# A minibinder against an Actinomycetes VOC family protein

The starting design is a helical minibinder of 65 residues that lies mostly against the strands of its target, a VOC family protein from Actinomycetes.

Target sequence: MRAQIDHVILAGPDLTELEQYAEAHLGVRARPGGSHPGMGTRNSLIGLGGQCYLELIAPDPDQPAPAAGRPFGVDGLTGPTVTGWALRVQGIADWVAAARERGTDPGDPRPMSRTRPDGTELAWQLTPPDTALDGAVPFLIDWGDSPHPSEGLEVVKLVSFRARHPEAASLSSALEALQAPRGPIQVRVGEPPRLSVVIATPDEEVTLS

Starting design: MTKEEKIKKLIKHIEEKGSEKKYLKNPEKQLPNFLWDYGEVIGEDPSEKEGEEIFKEVIKRLKNR

The two are predicted to dock like this:
Amino acid sequence: MRAQIDHVILAGPDLTELEQYAEAHLGVRARPGGSHPGMGTRNSLIGLGGQCYLELIAPDPDQPAPAAGRPFGVDGLTGPTVTGWALRVQGIADWVAAARERGTDPGDPRPMSRTRPDGTELAWQLTPPDTALDGAVPFLIDWGDSPHPSEGLEVVKLVSFRARHPEAASLSSALEALQAPRGPIQVRVGEPPRLSVVIATPDEEVTLS
Amino acid sequence: MTKEEKIKKLIKHIEEKGSEKKYLKNPEKQLPNFLWDYGEVIGEDPSEKEGEEIFKEVIKRLKNR
Repeated sequence: MRAQIDHVILAGPDLTELEQYAEAHLGVRARPGGSHPGMGTRNSLIGLGGQCYLELIAPDPDQPAPAAGRPFGVDGLTGPTVTGWALRVQGIADWVAAARERGTDPGDPRPMSRTRPDGTELAWQLTPPDTALDGAVPFLIDWGDSPHPSEGLEVVKLVSFRARHPEAASLSSALEALQAPRGPIQVRVGEPPRLSVVIATPDEEVTLS
Repeated sequence: MTKEEKIKKLIKHIEEKGSEKKYLKNPEKQLPNFLWDYGEVIGEDPSEKEGEEIFKEVIKRLKNR
């Protein structure tokens, strides 16, 4: 049984600019997500089909910067950048234990939650989201009994996630240890490290990077 | 490989895939995929500046065909 891609992170310094960029490239409007207390970020979402979404994430101006910094390298970005991604699992503790046995440690799961604009609460567990190999290794997320954030989103379609990295062999080993899906992931050796996502709109395929 | 040889190889790749119209309709959207294909077609990755320069010349030549 293999995990599925849960979401891809498009990060940048300003959420409104991210939303405008993504809407211009994809032809769909992002929906507000929320703020993440203690992490210093806020987000908006675009559905990618199949319980998958694009997370637009930027500093939340209403929160102080956390002492450890914001996730996904957000503080160092000058424009929209794909900075990370997640695999959706059920039973995250077992998935972490199995990955460790296979030689990759995704870290310990921790609980998170947020309240949607409509008042419903989302709760999940995730492994640490700032991952090895410059974010090319995905983190794990388990939504438990919560409705998936992609529910009700305007959708385009995920085609593939792409990673170029000088340590591509190490990345491929980590992906096998995490039981990532084989079809939608392309890994290639190269420099500098670069993540991208290929998305099909009704009119065309679009690559964001 | 010379810049001219790279440009010709990349144009040939675009033509073999039948993607000329995609590149000409919205060139600015094509740069990330162009750079992904570049490494595979050429066998090495470009600097950011060289990749953009070659991309602009590729687009210019596709417009003139």

On the binder's third helix, Trp36 rests against the target's Arg162, Ala163, Gln186 and Arg188, Asn33 hydrogen-bonds to target Arg162, and Pro32 sits on target Thr207 and Ser209. In the following loop, Asp45 forms salt bridges with target Arg164 and Arg188. Earlier in the binder chain, Lys22 hydrogen-bonds to the backbone of target Glu205, while Lys29 pairs with target Glu204 and also reaches the target's Ala24 and His25.

Each mutant is built from and compared with the working design, meaning the best one so far. All the structures and effects described here are computed predictions, untested by experiment.

## The third helix and its flanking loops

Pro32Val is predicted to be tolerated, leaving binding about the same. Valine lies against target Thr207 and Ser209 just as proline does, which suggests that either small nonpolar side chain suits this spot. The working design is unchanged.

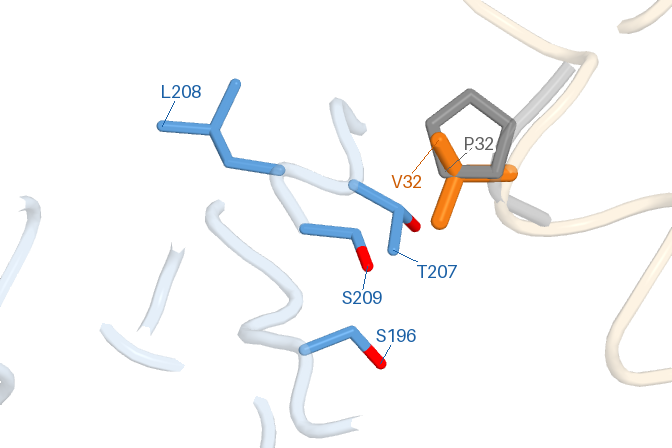
Pro32Val beside target Thr207 and Ser209, with the old side chain in gray, the new one in orange and target residues in blue. Each close-up shows one of several predicted models, with close polar atoms joined by dashes; the text goes by what most predictions agree on, which may be fewer bonds.

Asp45Glu is expected to hurt. Aspartate lies against target Arg164 and pairs with both it and Arg188, whereas the glutamate mutant cannot be placed reliably on the target. The charge is the same, so the extra methylene probably puts the carboxylate in a less useful position. Asp45 stays.

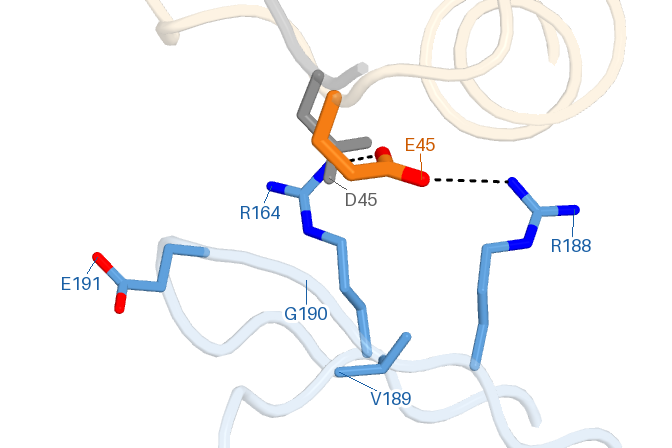
Asp45Glu near target Arg164, Arg188 and Glu191.

Combining Asn26Gln with Pro32Val leaves predicted affinity about where it was. In the binder's loop, glutamine only grazes target Glu204, as asparagine does, and valine again covers target Thr207 and Ser209. The contacts hardly differ, and this mutant is set aside.

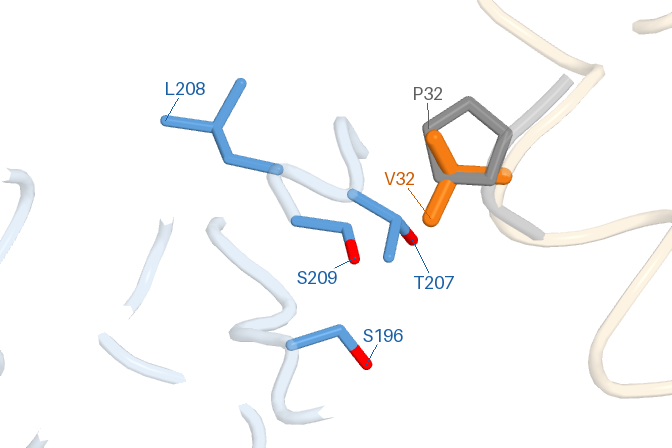
Pro32Val, from the mutant that also carries Asn26Gln, with target Thr207, Leu208 and Ser209.

With Gly39Asp, computed binding goes down sharply. Gly39, on the binder's third helix, just brushes target Arg188, and the mutant has no dependable bound structure. An acid beside an arginine looks attractive, but there may be too little room here for its side chain. Glycine is retained.

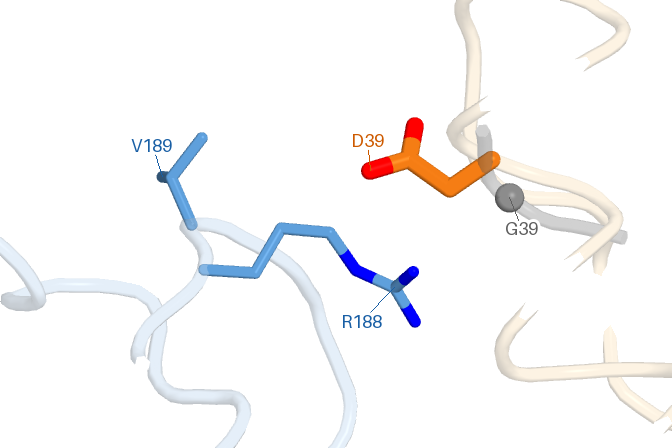
Gly39Asp next to target Arg188 and Val189.

Pro32Val together with Val41Ala is predicted to boost binding. Val32 keeps the contact with target Thr207 and Ser209, while position 41, on the same helix, has no lasting target contact as either residue. Since Pro32Val alone is neutral, Val41Ala seems to matter, by itself or in combination, perhaps by altering how the binder settles.

The contacts change elsewhere. Binder Lys22 gains a salt bridge to target Glu205, and binder Lys25 a hydrogen bond to the backbone of target Asp203. Meanwhile, binder Lys17 approaches the like-charged target Arg162, binder Lys29 leaves target His25, and binder Trp36 loses a backbone hydrogen bond with target Arg188. Both substitutions enter the working design.

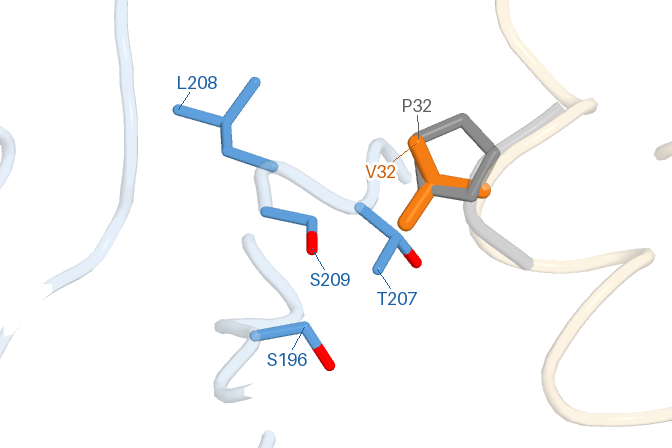
Pro32Val, from the mutant that also carries Val41Ala, with target Ser196, Thr207 and Ser209.

## The fourth helix and the loop lysine

Glu48Asp makes little difference to computed binding. On the binder's fourth helix, glutamate has no stable partner in the target, and the shorter aspartate only skims target Arg194. The working design keeps Glu48.

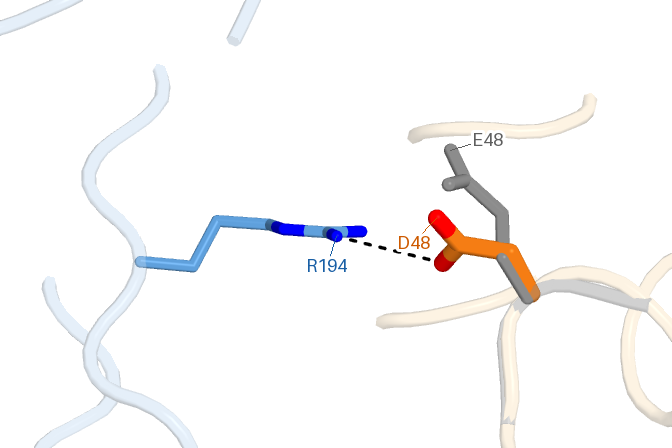
Glu48Asp and target Arg194.

Lys29Tyr is predicted to be very damaging. This loop lysine forms a salt bridge with target Glu204, and with tyrosine no convincing complex emerges. A neutral aromatic ring cannot supply the positive charge, which is a likely reason. Lys29 remains.

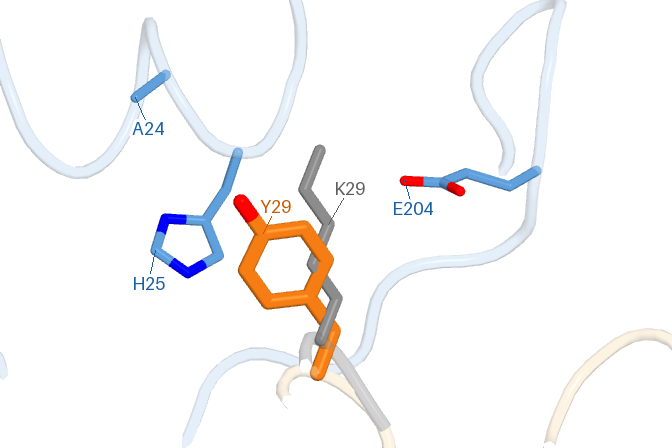
Lys29Tyr among target Ala24, His25 and Glu204.

For Phe55Leu, predicted affinity is higher. Neither side chain at this fourth-helix position is in steady contact with the target. Elsewhere, target Arg164 now lies against binder Trp36 instead of binder Asp45, though its salt bridge with Asp45 survives. A smaller hydrophobic residue may adjust the binder's own packing, but the contacts do not establish a cause. Leu55 is carried forward.

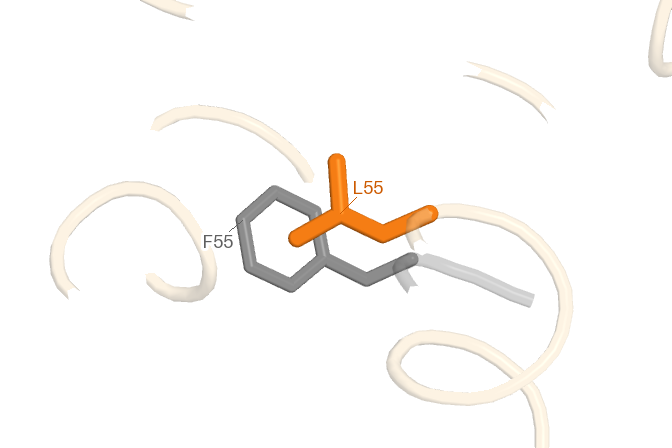
Phe55Leu, with no target residue near enough to be drawn.

## Around the target's arginines

Trp36Tyr with Asp45Gln is expected to hurt badly. In the working design, Trp36 spreads across target Arg162, Ala163, Arg164, Gln186, Val187 and Arg188, while Asp45 pairs with target Arg164 and Arg188 and hydrogen-bonds to the backbone of target Glu191. The mutant has no well-defined position on the target and is dropped. The smaller ring, the missing charge or both could be responsible.

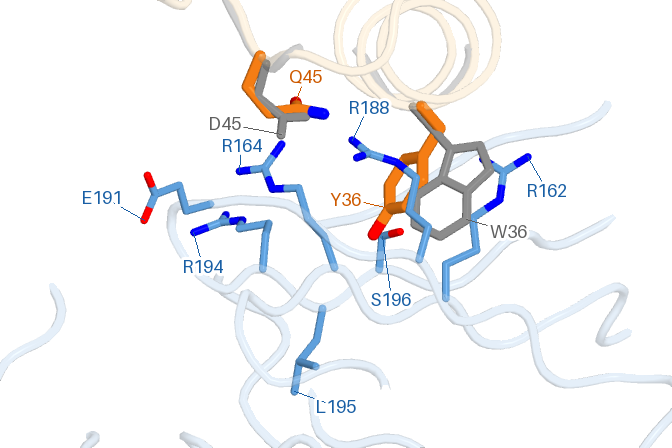
Trp36Tyr and Asp45Gln laid onto the earlier design's pose, near target Arg162, Arg164, Arg188 and Glu191.

Asp45Ser is predicted to diminish binding greatly. Serine is short and neutral, unable to replace the salt bridges to target Arg164 and Arg188, and the mutant's placement is uncertain. Taken with the glutamate result, this suggests that the site needs both aspartate's charge and its length. The aspartate is kept.

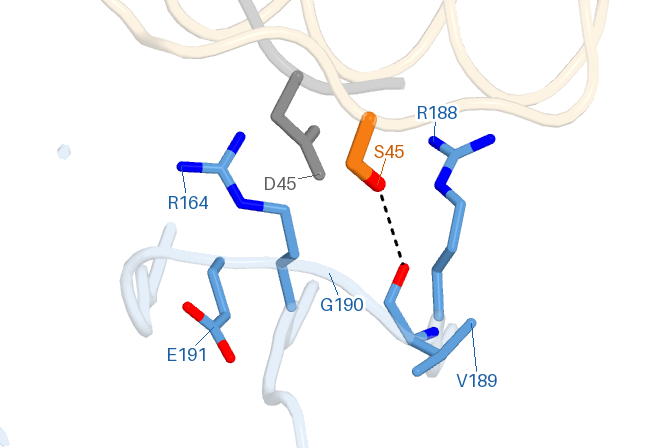
Asp45Ser with target Arg164, Arg188 and Glu191.

Asn33Tyr gives lower predicted affinity. Asparagine's hydrogen bond to target Arg162 gives way to a ring resting on target Arg162 and Val198, and binder Glu48 picks up a salt bridge with target Arg194. These new contacts apparently do not make up for the lost hydrogen bond or the added bulk, so Asn33 stays.

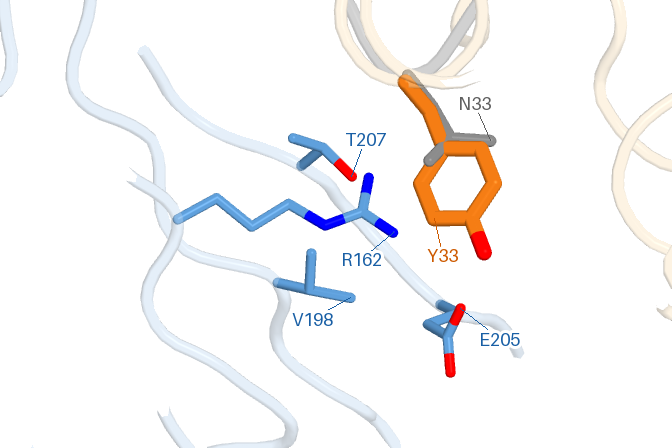
Asn33Tyr beside target Arg162 and Val198.

## The loop facing target Glu204

Asn26Met sends computed binding steeply down. In the current working design, Asn26 hydrogen-bonds to target Glu204, and the mutant finds no reliable binding arrangement. Methionine's side chain cannot donate that bond. Glutamine, tolerated earlier when the contact was marginal, retains an amide, so polarity plausibly matters here. Methionine is not adopted.

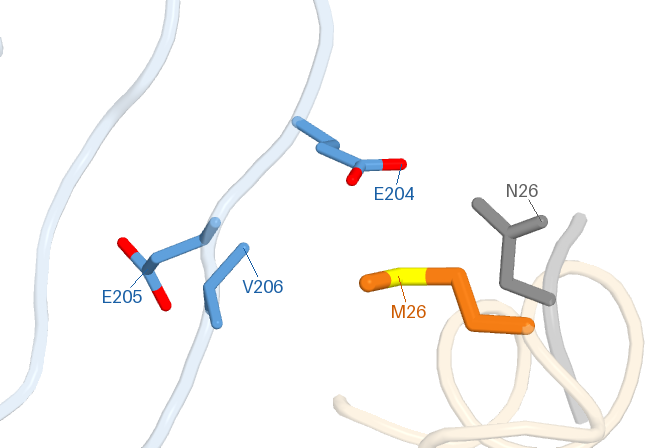
Asn26Met near target Glu204, Glu205 and Val206.

Lys29Tyr, now made with Leu55 present, is expected to hurt severely. Once more the lysine that pairs with target Glu204 is removed, and once more the complex cannot be modelled with confidence. Agreement between the two backgrounds strengthens the case for keeping Lys29.

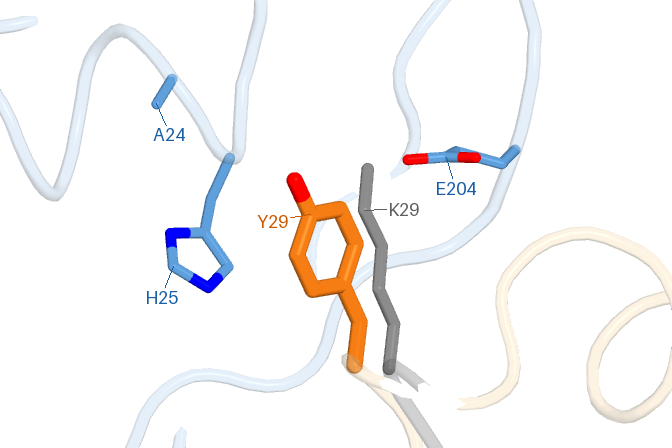
Lys29Tyr shown with target Glu204, Ala24 and His25.

## The central tryptophan and the fourth helix

Asn33Leu plus Trp36Lys is predicted to be highly damaging. The pair removes both the amide that bonds to target Arg162 and the broad ring lying across the target's strands, leaving no trustworthy bound model. Lysine may also be repelled by the target's arginines, though the two substitutions cannot be judged separately. Neither is kept.

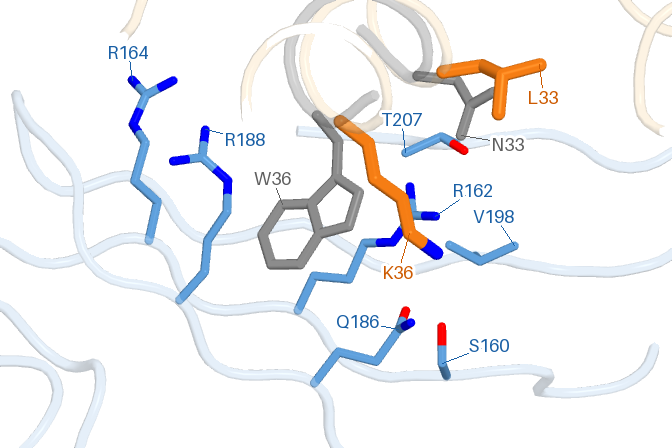
Asn33Leu and Trp36Lys laid onto the earlier design's pose, with target Arg162, Arg164, Gln186 and Arg188.

With Lys21Glu and Trp36Lys, predicted affinity is far lower. Lys21, on the binder's second helix, has no persistent target contact, whereas Trp36 covers the patch around target Arg162, Arg164 and Arg188. Losing the tryptophan is therefore the likelier cause, although Lys21Glu could contribute and the mutant's position is unresolved. The working design stands.

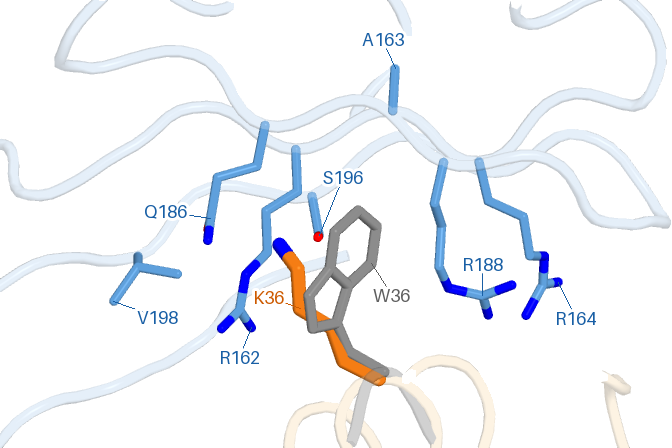
Trp36Lys laid onto the earlier design's pose, among target Arg162, Ala163, Arg164 and Arg188.

Glu48Asp, made this time with Leu55 present, is predicted to be advantageous. Where glutamate has no steady partner, aspartate forms a salt bridge with target Arg194, and binder Asp45 gains close contact with target Arg164 and Glu191. The same substitution was neutral before Phe55Leu, so that change may position the fourth helix to make use of the shorter acid. Asp48 joins the working design.

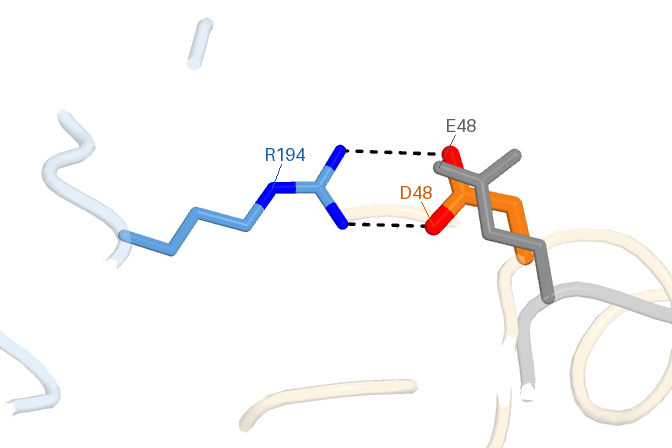
Glu48Asp shown next to target Arg194.

Computed binding drops a long way for Asn26Arg with Trp36Thr. The mutant gives up the asparagine that bonds to target Glu204 as well as the tryptophan ring, and no clear docking position remains. Arginine could in principle pair with that glutamate, while threonine seems too small to cover the tryptophan's patch. Their separate effects are unknown, and both are discarded.

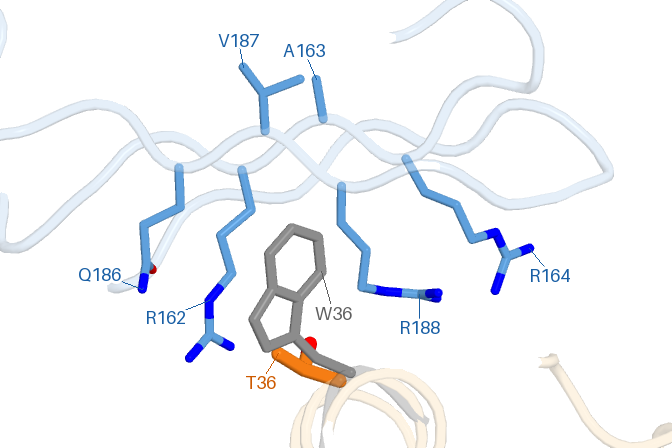
Trp36Thr laid onto the earlier design's pose, with target Arg162, Arg164, Gln186 and Arg188.

Lys29Tyr with Trp36Asp is predicted to diminish binding heavily. The lysine facing target Glu204 and the ring covering the target's arginines are both gone, and the binder cannot be placed with any certainty. Because Lys29Tyr is already very damaging alone in these predictions, the result says little about aspartate at position 36. Neither substitution is carried forward.

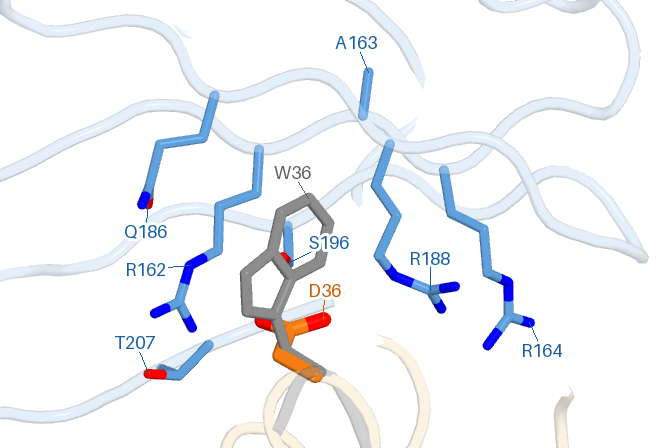
Trp36Asp laid onto the earlier design's pose, near target Arg162, Arg164 and Arg188.

## The whole interface

The best design overall carries Pro32Val, Val41Ala, Glu48Asp and Phe55Leu. Its predicted binding is far better than the starting design's, and its interface is modelled with confidence.

Final design: MTKEEKIKKLIKHIEEKGSEKKYLKNPEKQLVNFLWDYGEAIGEDPSDKEGEEILKEVIKRLKNR

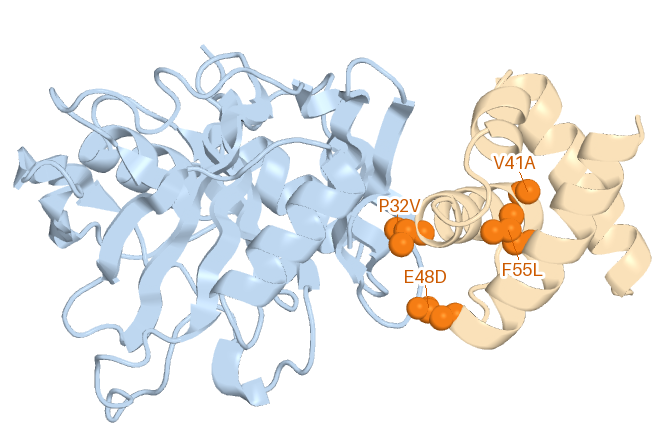
The whole final complex, with the target in pale blue, the binder in pale orange and the side chains that differ from the start as orange spheres.

The predictions favor a binder that meets the target's arginine-rich strands with a broad aromatic ring and short acids. Binder Trp36 covers the patch around target Arg162, Arg164 and Arg188. Every mutant replacing it fares far worse, although each also carries a second substitution. Aspartate is preferred at binder position 45, facing target Arg164 and Arg188, and at position 48, facing target Arg194, once Leu55 is present. At binder position 33, a small amide bonding to target Arg162 does better than tyrosine.

Along the target's acidic stretch of Asp203, Glu204 and Glu205, the models favor positive charges and hydrogen-bond donors, supplied by binder Lys22, Lys25, Asn26 and Lys29. Binder position 32 accepts proline or valine. Smaller nonpolar residues at binder positions 41 and 55 appear to help indirectly, with Ala41 seen only alongside Val32.

The changes to avoid in the binder, by these predictions, are replacing Trp36, lengthening or neutralizing Asp45, putting tyrosine at position 29 or 33, making position 26 nonpolar, and introducing aspartate in place of Gly39.